# Editing a minibinder against a Rieske domain-containing protein

The target is a Rieske domain-containing protein from Hyphomicrobiales.

Target sequence: MSEQVPVCRSDELKEGAVRVCTIGDVEIGIIRHNGGCHAYKNVCPHQGGPVCEGVRMPQVEDVIDENGLFVCQKFNENDMHIVCPWHGYEFHIESGEHVIDPKVRLKKYDVVEREGQIYVAI

Starting binder sequence: GPPKAIIIYEFEHNGREAELNLVGQKLELKVRDDVVVLDREDMRRLAEEHRDDPMLSYVLMRFLAAQ

The predicted pose of the binder on its target:
Amino acid sequence: MSEQVPVCRSDELKEGAVRVCTIGDVEIGIIRHNGGCHAYKNVCPHQGGPVCEGVRMPQVEDVIDENGLFVCQKFNENDMHIVCPWHGYEFHIESGEHVIDPKVRLKKYDVVEREGQIYVAI
Amino acid sequence: GPPKAIIIYEFEHNGREAELNLVGQKLELKVRDDVVVLDREDMRRLAEEHRDDPMLSYVLMRFLAAQ
């Protein structure tokens, strides 16, 4: 491991919360999801918007009954998306992949969490 | 286990820091220590109060459509 940069305490980053930090000249967003952490460059691959500063939205799923009829929509909180505030591009929190075209993705950084402290590996 | 509160958006509401949280299938507004589960009318009112925040409007309209 070349360098681990401290970001914040583990208890300072609640589920779904995002912390944006600057390391050198790069802005990186760190997101808590299902107890783990994921770090992404705060630059949307579409046109450079601050992707980590938008919203987190769950995947919406249709509920269909046994007769094939639509009942309602439900939220899958285990499939959360990051939504860029500029044009609404959505990316899976766990992978950083665009929800429609997986060849489009956020730049991801490794996160190390130890002894109550969150680090980003550069 | 019981559903965790998941922060989906942080914003300013009436001069105070607020969180819009997903808890199970419901949306909650947290302002400091006060938590309110939002019904449909609450969501519409909140969206109207924050018409100039497209991300908040996006979230609220998605939840309204799912109910």

All structures and binding outcomes here are computed predictions, not measurements.

## Strand 1, helix 2 and the loop at position 25

In which direction do I7N and Y58E together shift affinity? Predicted affinity drops sharply. In the starting binder, Ile7 on strand 1 rests against target Lys14 and Ala17 and shares a backbone hydrogen bond with Glu15. Binder Tyr58, on helix 2, covers target Met57 and Val83 and hydrogen bonds to Glu90. The variant has no reliable placement. Both edits remove nonpolar surface, and the new glutamate may repel target Glu90, but their effects cannot be separated. The start remains the working design.

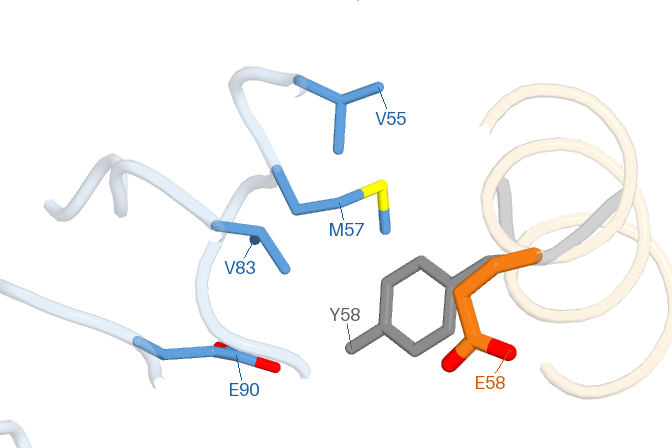
Y58E overlaid on the earlier pose, with the old side chain gray, the new one orange, and target Val55, Met57, Val83 and Glu90 blue. Throughout, dashed lines are the polar contacts of just the one model drawn; the text counts only contacts that most of the models share.

Which way does binding move with Q25R? Downward, by prediction. The binder's loop residue Gln25 lies against target Lys74 and Phe75 and hydrogen bonds to the Phe75 backbone. Arginine only grazes these residues and Glu77. Elsewhere, binder Phe63 gains contact with target Pro58, while binder Ile6 loses target Glu77. The missing hydrogen bond and looser fit plausibly explain the decline, and the edit is dropped.

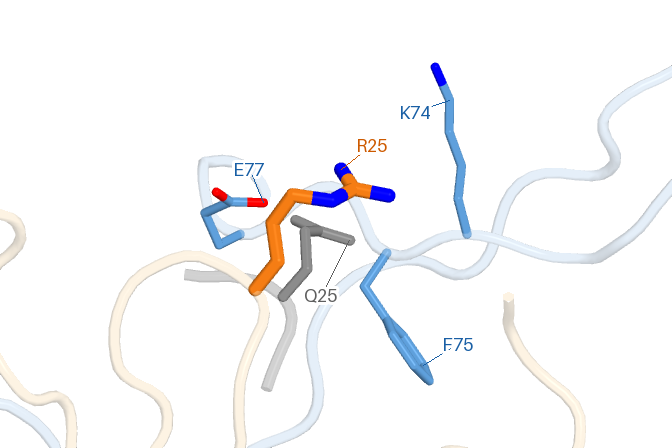
Q25R beside target Lys74, Phe75 and Glu77.

How does a design with I8M and Y9R stack up against the working design? Far behind it in predicted binding. On binder strand 1, Ile8 meets target Arg56 through packing and a backbone hydrogen bond, while Tyr9 covers target Gly54 and Val55. No dependable bound structure emerges for the variant. A charged arginine may suit that uncharged patch poorly, though this design isolates neither edit. The pair is set aside.

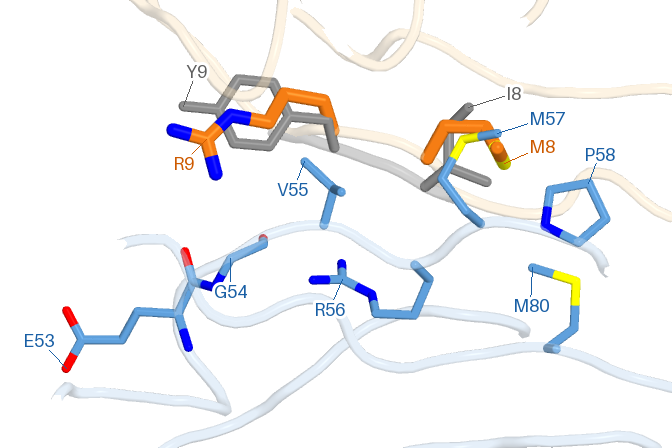
I8M and Y9R overlaid on the earlier pose, with target Glu53, Gly54, Val55, Arg56, Met57, Pro58 and Met80.

Is Q25I harmful or helpful? Very harmful, the prediction suggests, so glutamine stays. The variant cannot be placed with confidence. Isoleucine has no polar side-chain group to replace the hydrogen bond from binder Gln25 to the target Phe75 backbone. Together with the arginine result, this suggests that the loop needs a polar group with a particular reach.

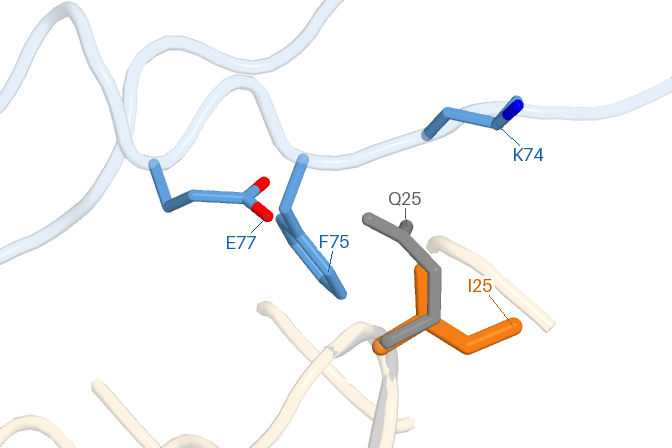
Q25I overlaid on the earlier pose, near target Lys74, Phe75 and Glu77.

Would I7R with I8Q tighten or loosen the grip on the target? Loosen it greatly, as modelled. The two binder isoleucines form backbone hydrogen bonds with target Glu15 and Arg56, and the variant's position is uncertain. Polar replacements retain the same backbone groups, but they may support the strand less well than branched isoleucine. Binder Arg7 could also repel target Lys14. Neither edit is kept.

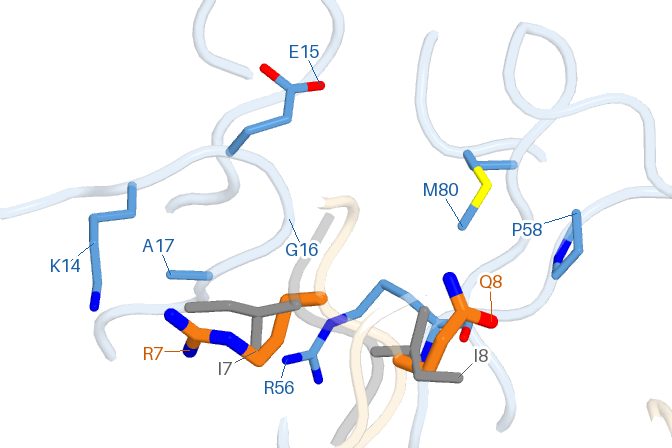
I7R and I8Q overlaid on the earlier pose, with target residues including Lys14, Glu15, Ala17 and Arg56.

In short, what is the expected effect of Y9I with Q25E? Binding is expected to diminish greatly. Binder Ile9 keeps the tyrosine's contact with target Val55 but loses Gly54. Binder Glu25 makes no lasting contact, giving up the glutamine's hold on target Lys74 and Phe75, although binder Ile7 picks up target Gly16. Glutamate resembles glutamine in shape but cannot donate a hydrogen bond, which may explain why the loop lets go. Either edit could contribute, and both are discarded.

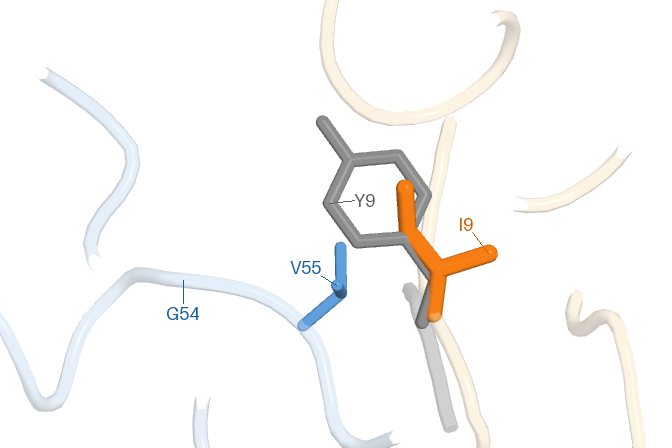
Y9I beside target Gly54 and Val55.

## The salt bridges and their neighbors

Which way does affinity shift with Y9F and E19K? Steeply downward, by prediction. Glu19, on binder strand 2, forms a salt bridge with target Lys14, so lysine would put like charges together. At binder position 9, phenylalanine removes only the hydroxyl from the side chain lying over target Gly54 and Val55. Charge reversal seems the likelier cause, but the edits come together and yield no trustworthy complex. The working design stands.

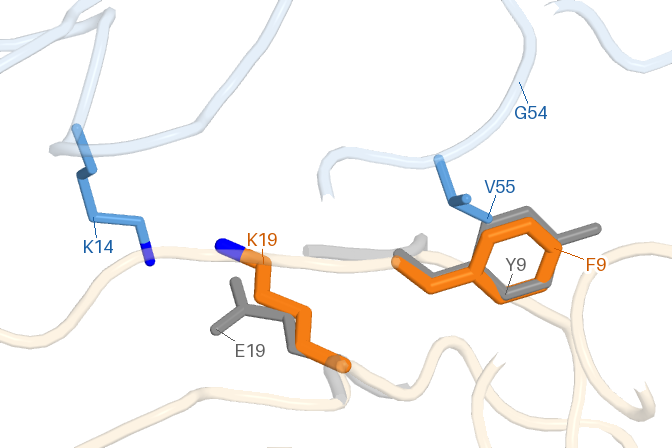
Y9F and E19K overlaid on the earlier pose, with target Lys14, Gly54 and Val55.

Where does binding move with Y58V and R62M? Far downward, as computed. On binder helix 2, Tyr58 and Arg62 both touch target Met57 and engage Glu90, through a hydrogen bond and a salt bridge respectively. The replacements can make neither polar link, and valine may be too short to reach target Val83. With no reliable placement for the variant, these explanations remain inferences. Both edits are dropped.

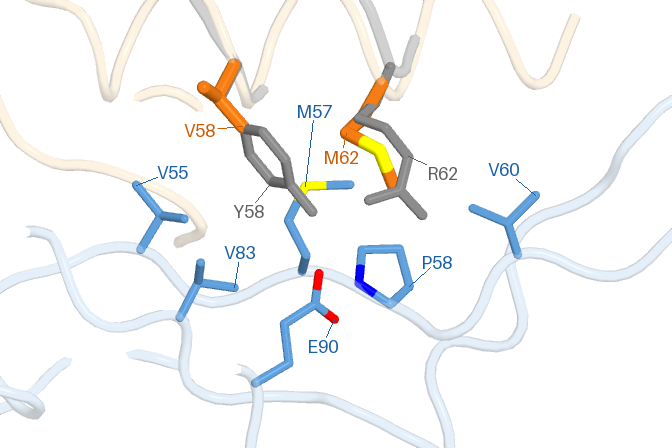
Y58V and R62M overlaid on the earlier pose, with target residues including Met57, Val60, Val83 and Glu90.

## Around the target strand from Arg56 to Pro58

How does I7Y compare with the working design? Roughly level in predicted binding. Binder Tyr7 keeps the backbone hydrogen bond to target Glu15 and the contact with Ala17, while trading Lys14 for Gly16 and Arg56. Binder Ile6 also gains target Met80, and binder Phe63 gains target Pro58. A ring apparently fits here, but the added contacts bring no clear benefit, so isoleucine stays.

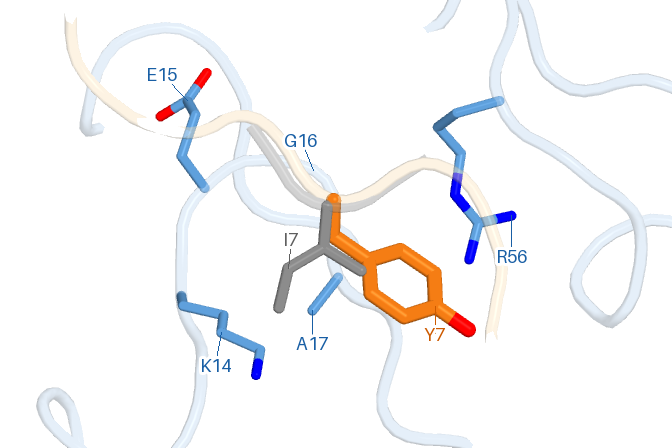
I7Y among target Lys14, Glu15, Gly16, Ala17 and Arg56.

Is the pairing of I8M and Y58F harmful or helpful? Helpful, according to the prediction. Binder Met8 preserves the packing and backbone hydrogen bond with target Arg56 and also reaches Met57. Binder Phe58 stays against target Met57 and Val83 but loses the hydrogen bond to Glu90, and binder Ile7 gains target Gly16. Better nonpolar packing around target Met57 may explain the gain, though neither edit can take sole credit. The result also makes Y9R the stronger suspect in its earlier pairing with I8M. Both I8M and Y58F enter the working design.

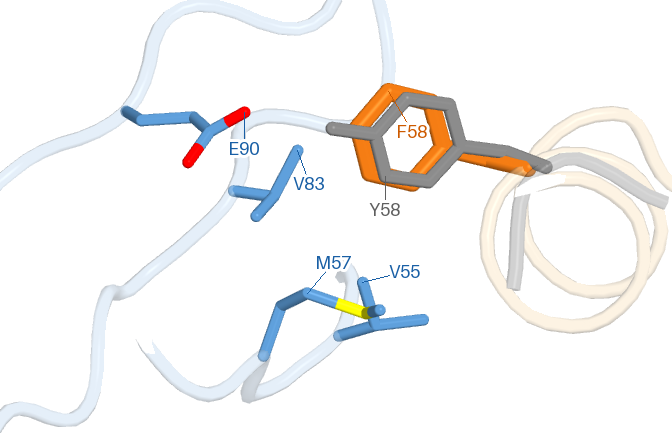
Y58F beside target Val55, Met57, Val83 and Glu90.

Briefly, what should L22V do to binding? It is expected to weaken it greatly. In the working design, Leu22 on strand 2 touches target Pro58 and Glu77. The shorter valine retains only Glu77, while binder Gly24 gains a backbone hydrogen bond to that same target residue. Reaching the nonpolar proline ring seems to matter more than the new bond. Leucine is retained.

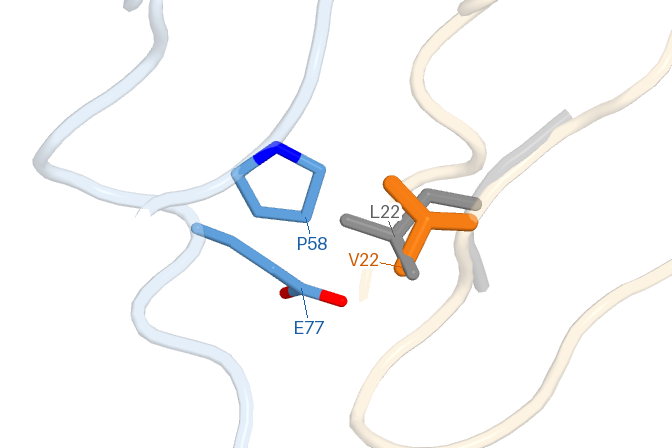
L22V beside target Pro58 and Glu77.

Would M55R tighten or loosen the grip? Tighten it, as modelled. Met55, on binder helix 2, lies against target Gly54, Val55, Val83, Cys84 and Pro85. Arginine keeps the Val55 and Pro85 contacts and adds a hydrogen bond to the target Glu53 backbone. Binder Ile6 also gains target Met80. Arginine's hydrocarbon stem probably preserves enough packing while its tip finds a polar partner. M55R joins the working design.

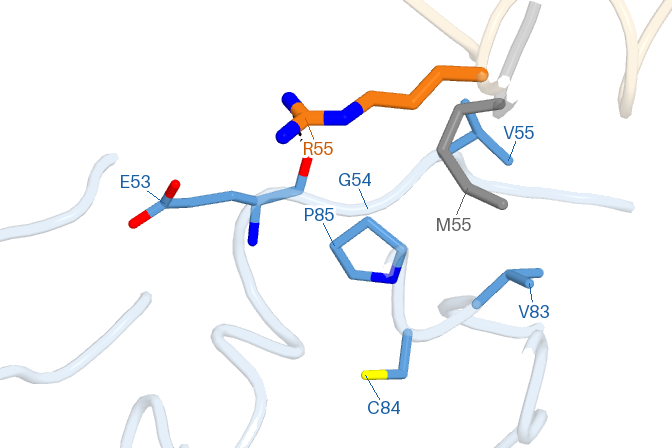
M55R among target Glu53, Gly54, Val55, Val83, Cys84 and Pro85.

## The edge near target Lys14 and Glu15

In which direction does A5L shift affinity? Predicted affinity falls. Binder Ala5 sits in a loop and only brushes target Glu15, and leucine does no more. Meanwhile, neighboring binder Lys4 loses its packing against that glutamate. The extra bulk may disturb the loop without adding useful contact, so alanine stays.

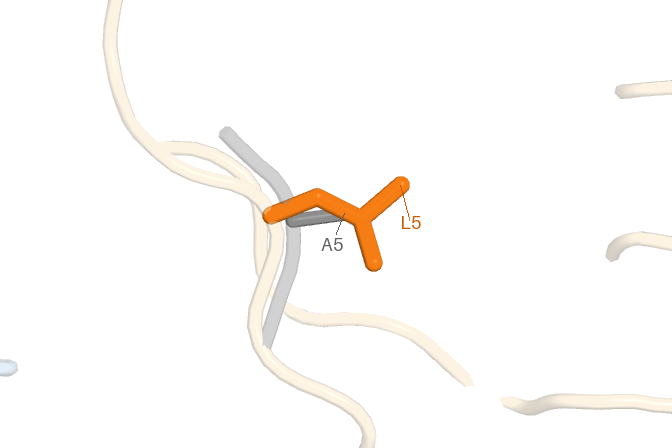
A5L, with no target residue close enough to be drawn.

Which way does binding move with I6R and I7H? Sharply downward, by prediction. In the working design, Ile6 rests against target Glu15, Glu77 and Met80, while binder Ile7 touches target Lys14 and pairs with the Glu15 backbone. The variant has no credible bound arrangement. Nearby glutamates might seem to invite arginine, but losing two nonpolar, strand-favoring residues may outweigh any attraction. The individual effects are unknown, and neither edit is kept.

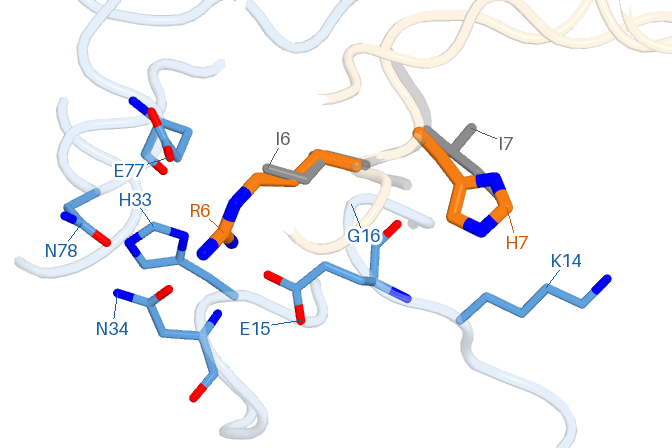
I6R and I7H overlaid on the earlier pose, with target residues including Lys14, Glu15, Gly16 and Glu77.

How does K30R measure up against the working design? Far behind it in computed binding. Lys30, on binder strand 3, sits near the like charge of target Lys14. Arginine keeps the positive charge but makes no persistent target contact, and the binder adopts a different pose. The local contacts do not explain so large a loss. The edit is discarded.

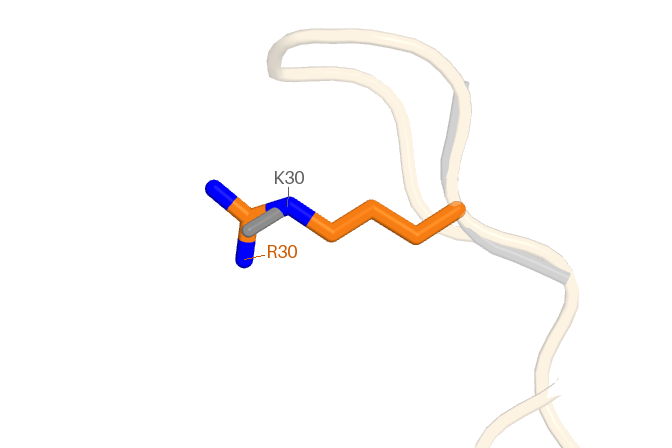
K30R with the old binder overlaid on the new pose and no target residue close enough to be drawn.

Are I7W and Q25D together harmful or helpful? Very harmful, the prediction indicates, and the variant cannot be reliably positioned. Tryptophan may be too bulky where binder Ile7 meets target Lys14 and Glu15, although tyrosine is tolerated in the starting design. Aspartate is shorter than binder Gln25 and cannot donate a hydrogen bond to the target Phe75 backbone. Either change could be responsible, and both are dropped.

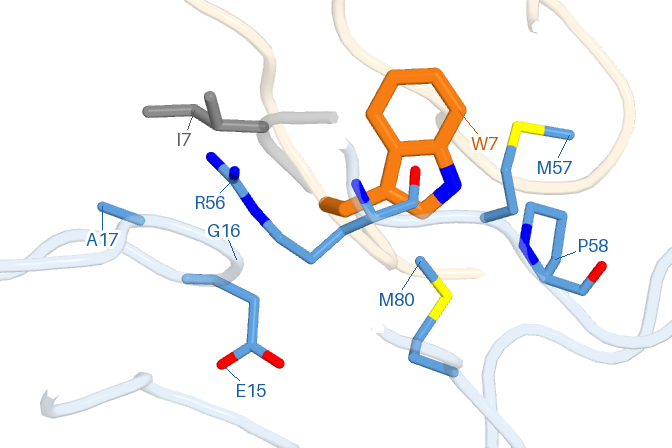
I7W overlaid on the earlier pose, with target residues including Glu15, Gly16, Ala17 and Arg56.

What is the expected effect of I7L with F58Y? Binding is expected to diminish greatly. Leucine changes the branching of binder Ile7 beside target Lys14 and Glu15, while tyrosine restores a hydroxyl to the ring facing target Met57 and Val83. No dependable complex emerges, so contacts cannot explain the size of the drop. The starting binder accommodates Tyr58, which casts suspicion on leucine or on the combination without isolating either. The working design is unchanged.

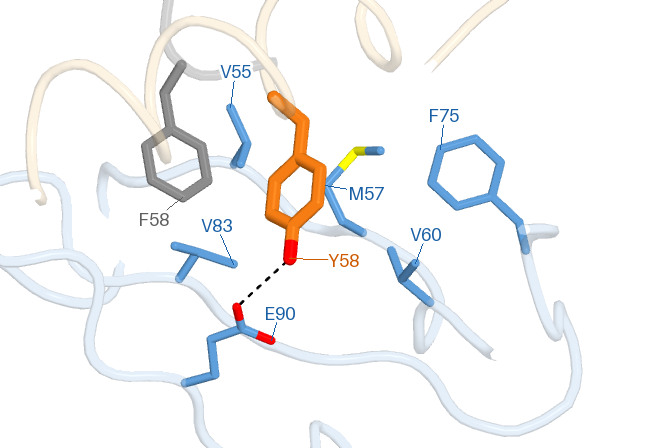
F58Y among target Val55, Met57, Val60, Phe75, Val83 and Glu90.

## The whole interface

The best design overall carries I8M, Y58F and M55R, and it is predicted to bind far better than the start.

Final binder sequence: GPPKAIIMYEFEHNGREAELNLVGQKLELKVRDDVVVLDREDMRRLAEEHRDDPRLSFVLMRFLAAQ

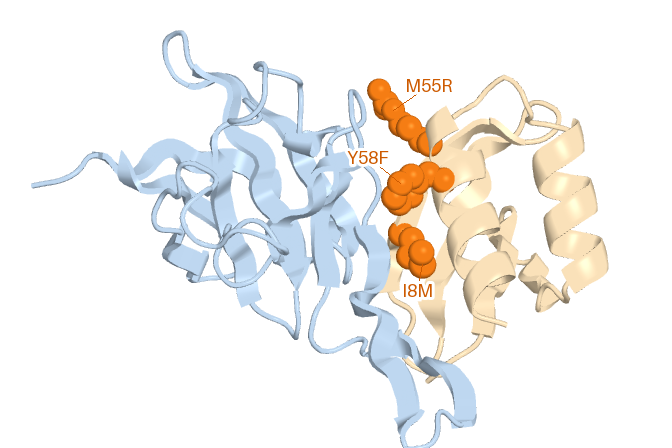
The final complex, with the target pale blue, the binder pale orange and the side chains changed by I8M, M55R and Y58F as orange spheres.

The predictions favor a binder whose first strand pairs with the backbones of target Glu15 and Arg56 through positions 7 and 8. They favor nonpolar or aromatic side chains along that strand: Ile6, isoleucine or tyrosine at 7, Met8 (introduced with Phe58) and Tyr9. Binder position 22 appears to need leucine's reach to target Pro58, and position 25 appears to need glutamine's hydrogen bond to the target Phe75 backbone.

On binder helix 2, the favored arrangement places Phe58, Val59, Phe63 and Ala66 over a nonpolar surface formed by target Val55, Met57, Phe75 and Val83. Two binder arginines combine packing with polar links: Arg55 to the target Glu53 backbone, and Arg62 to target Glu90.

The predictions argue against replacing binder Gln25, shortening Leu22, enlarging Ala5 to leucine or swapping Lys30 for arginine. With less certainty, because the evidence comes from paired edits, they also disfavor charged or strongly polar residues along strand 1, charge reversal at binder Glu19, and loss of the ring at position 58 or the arginine at 62.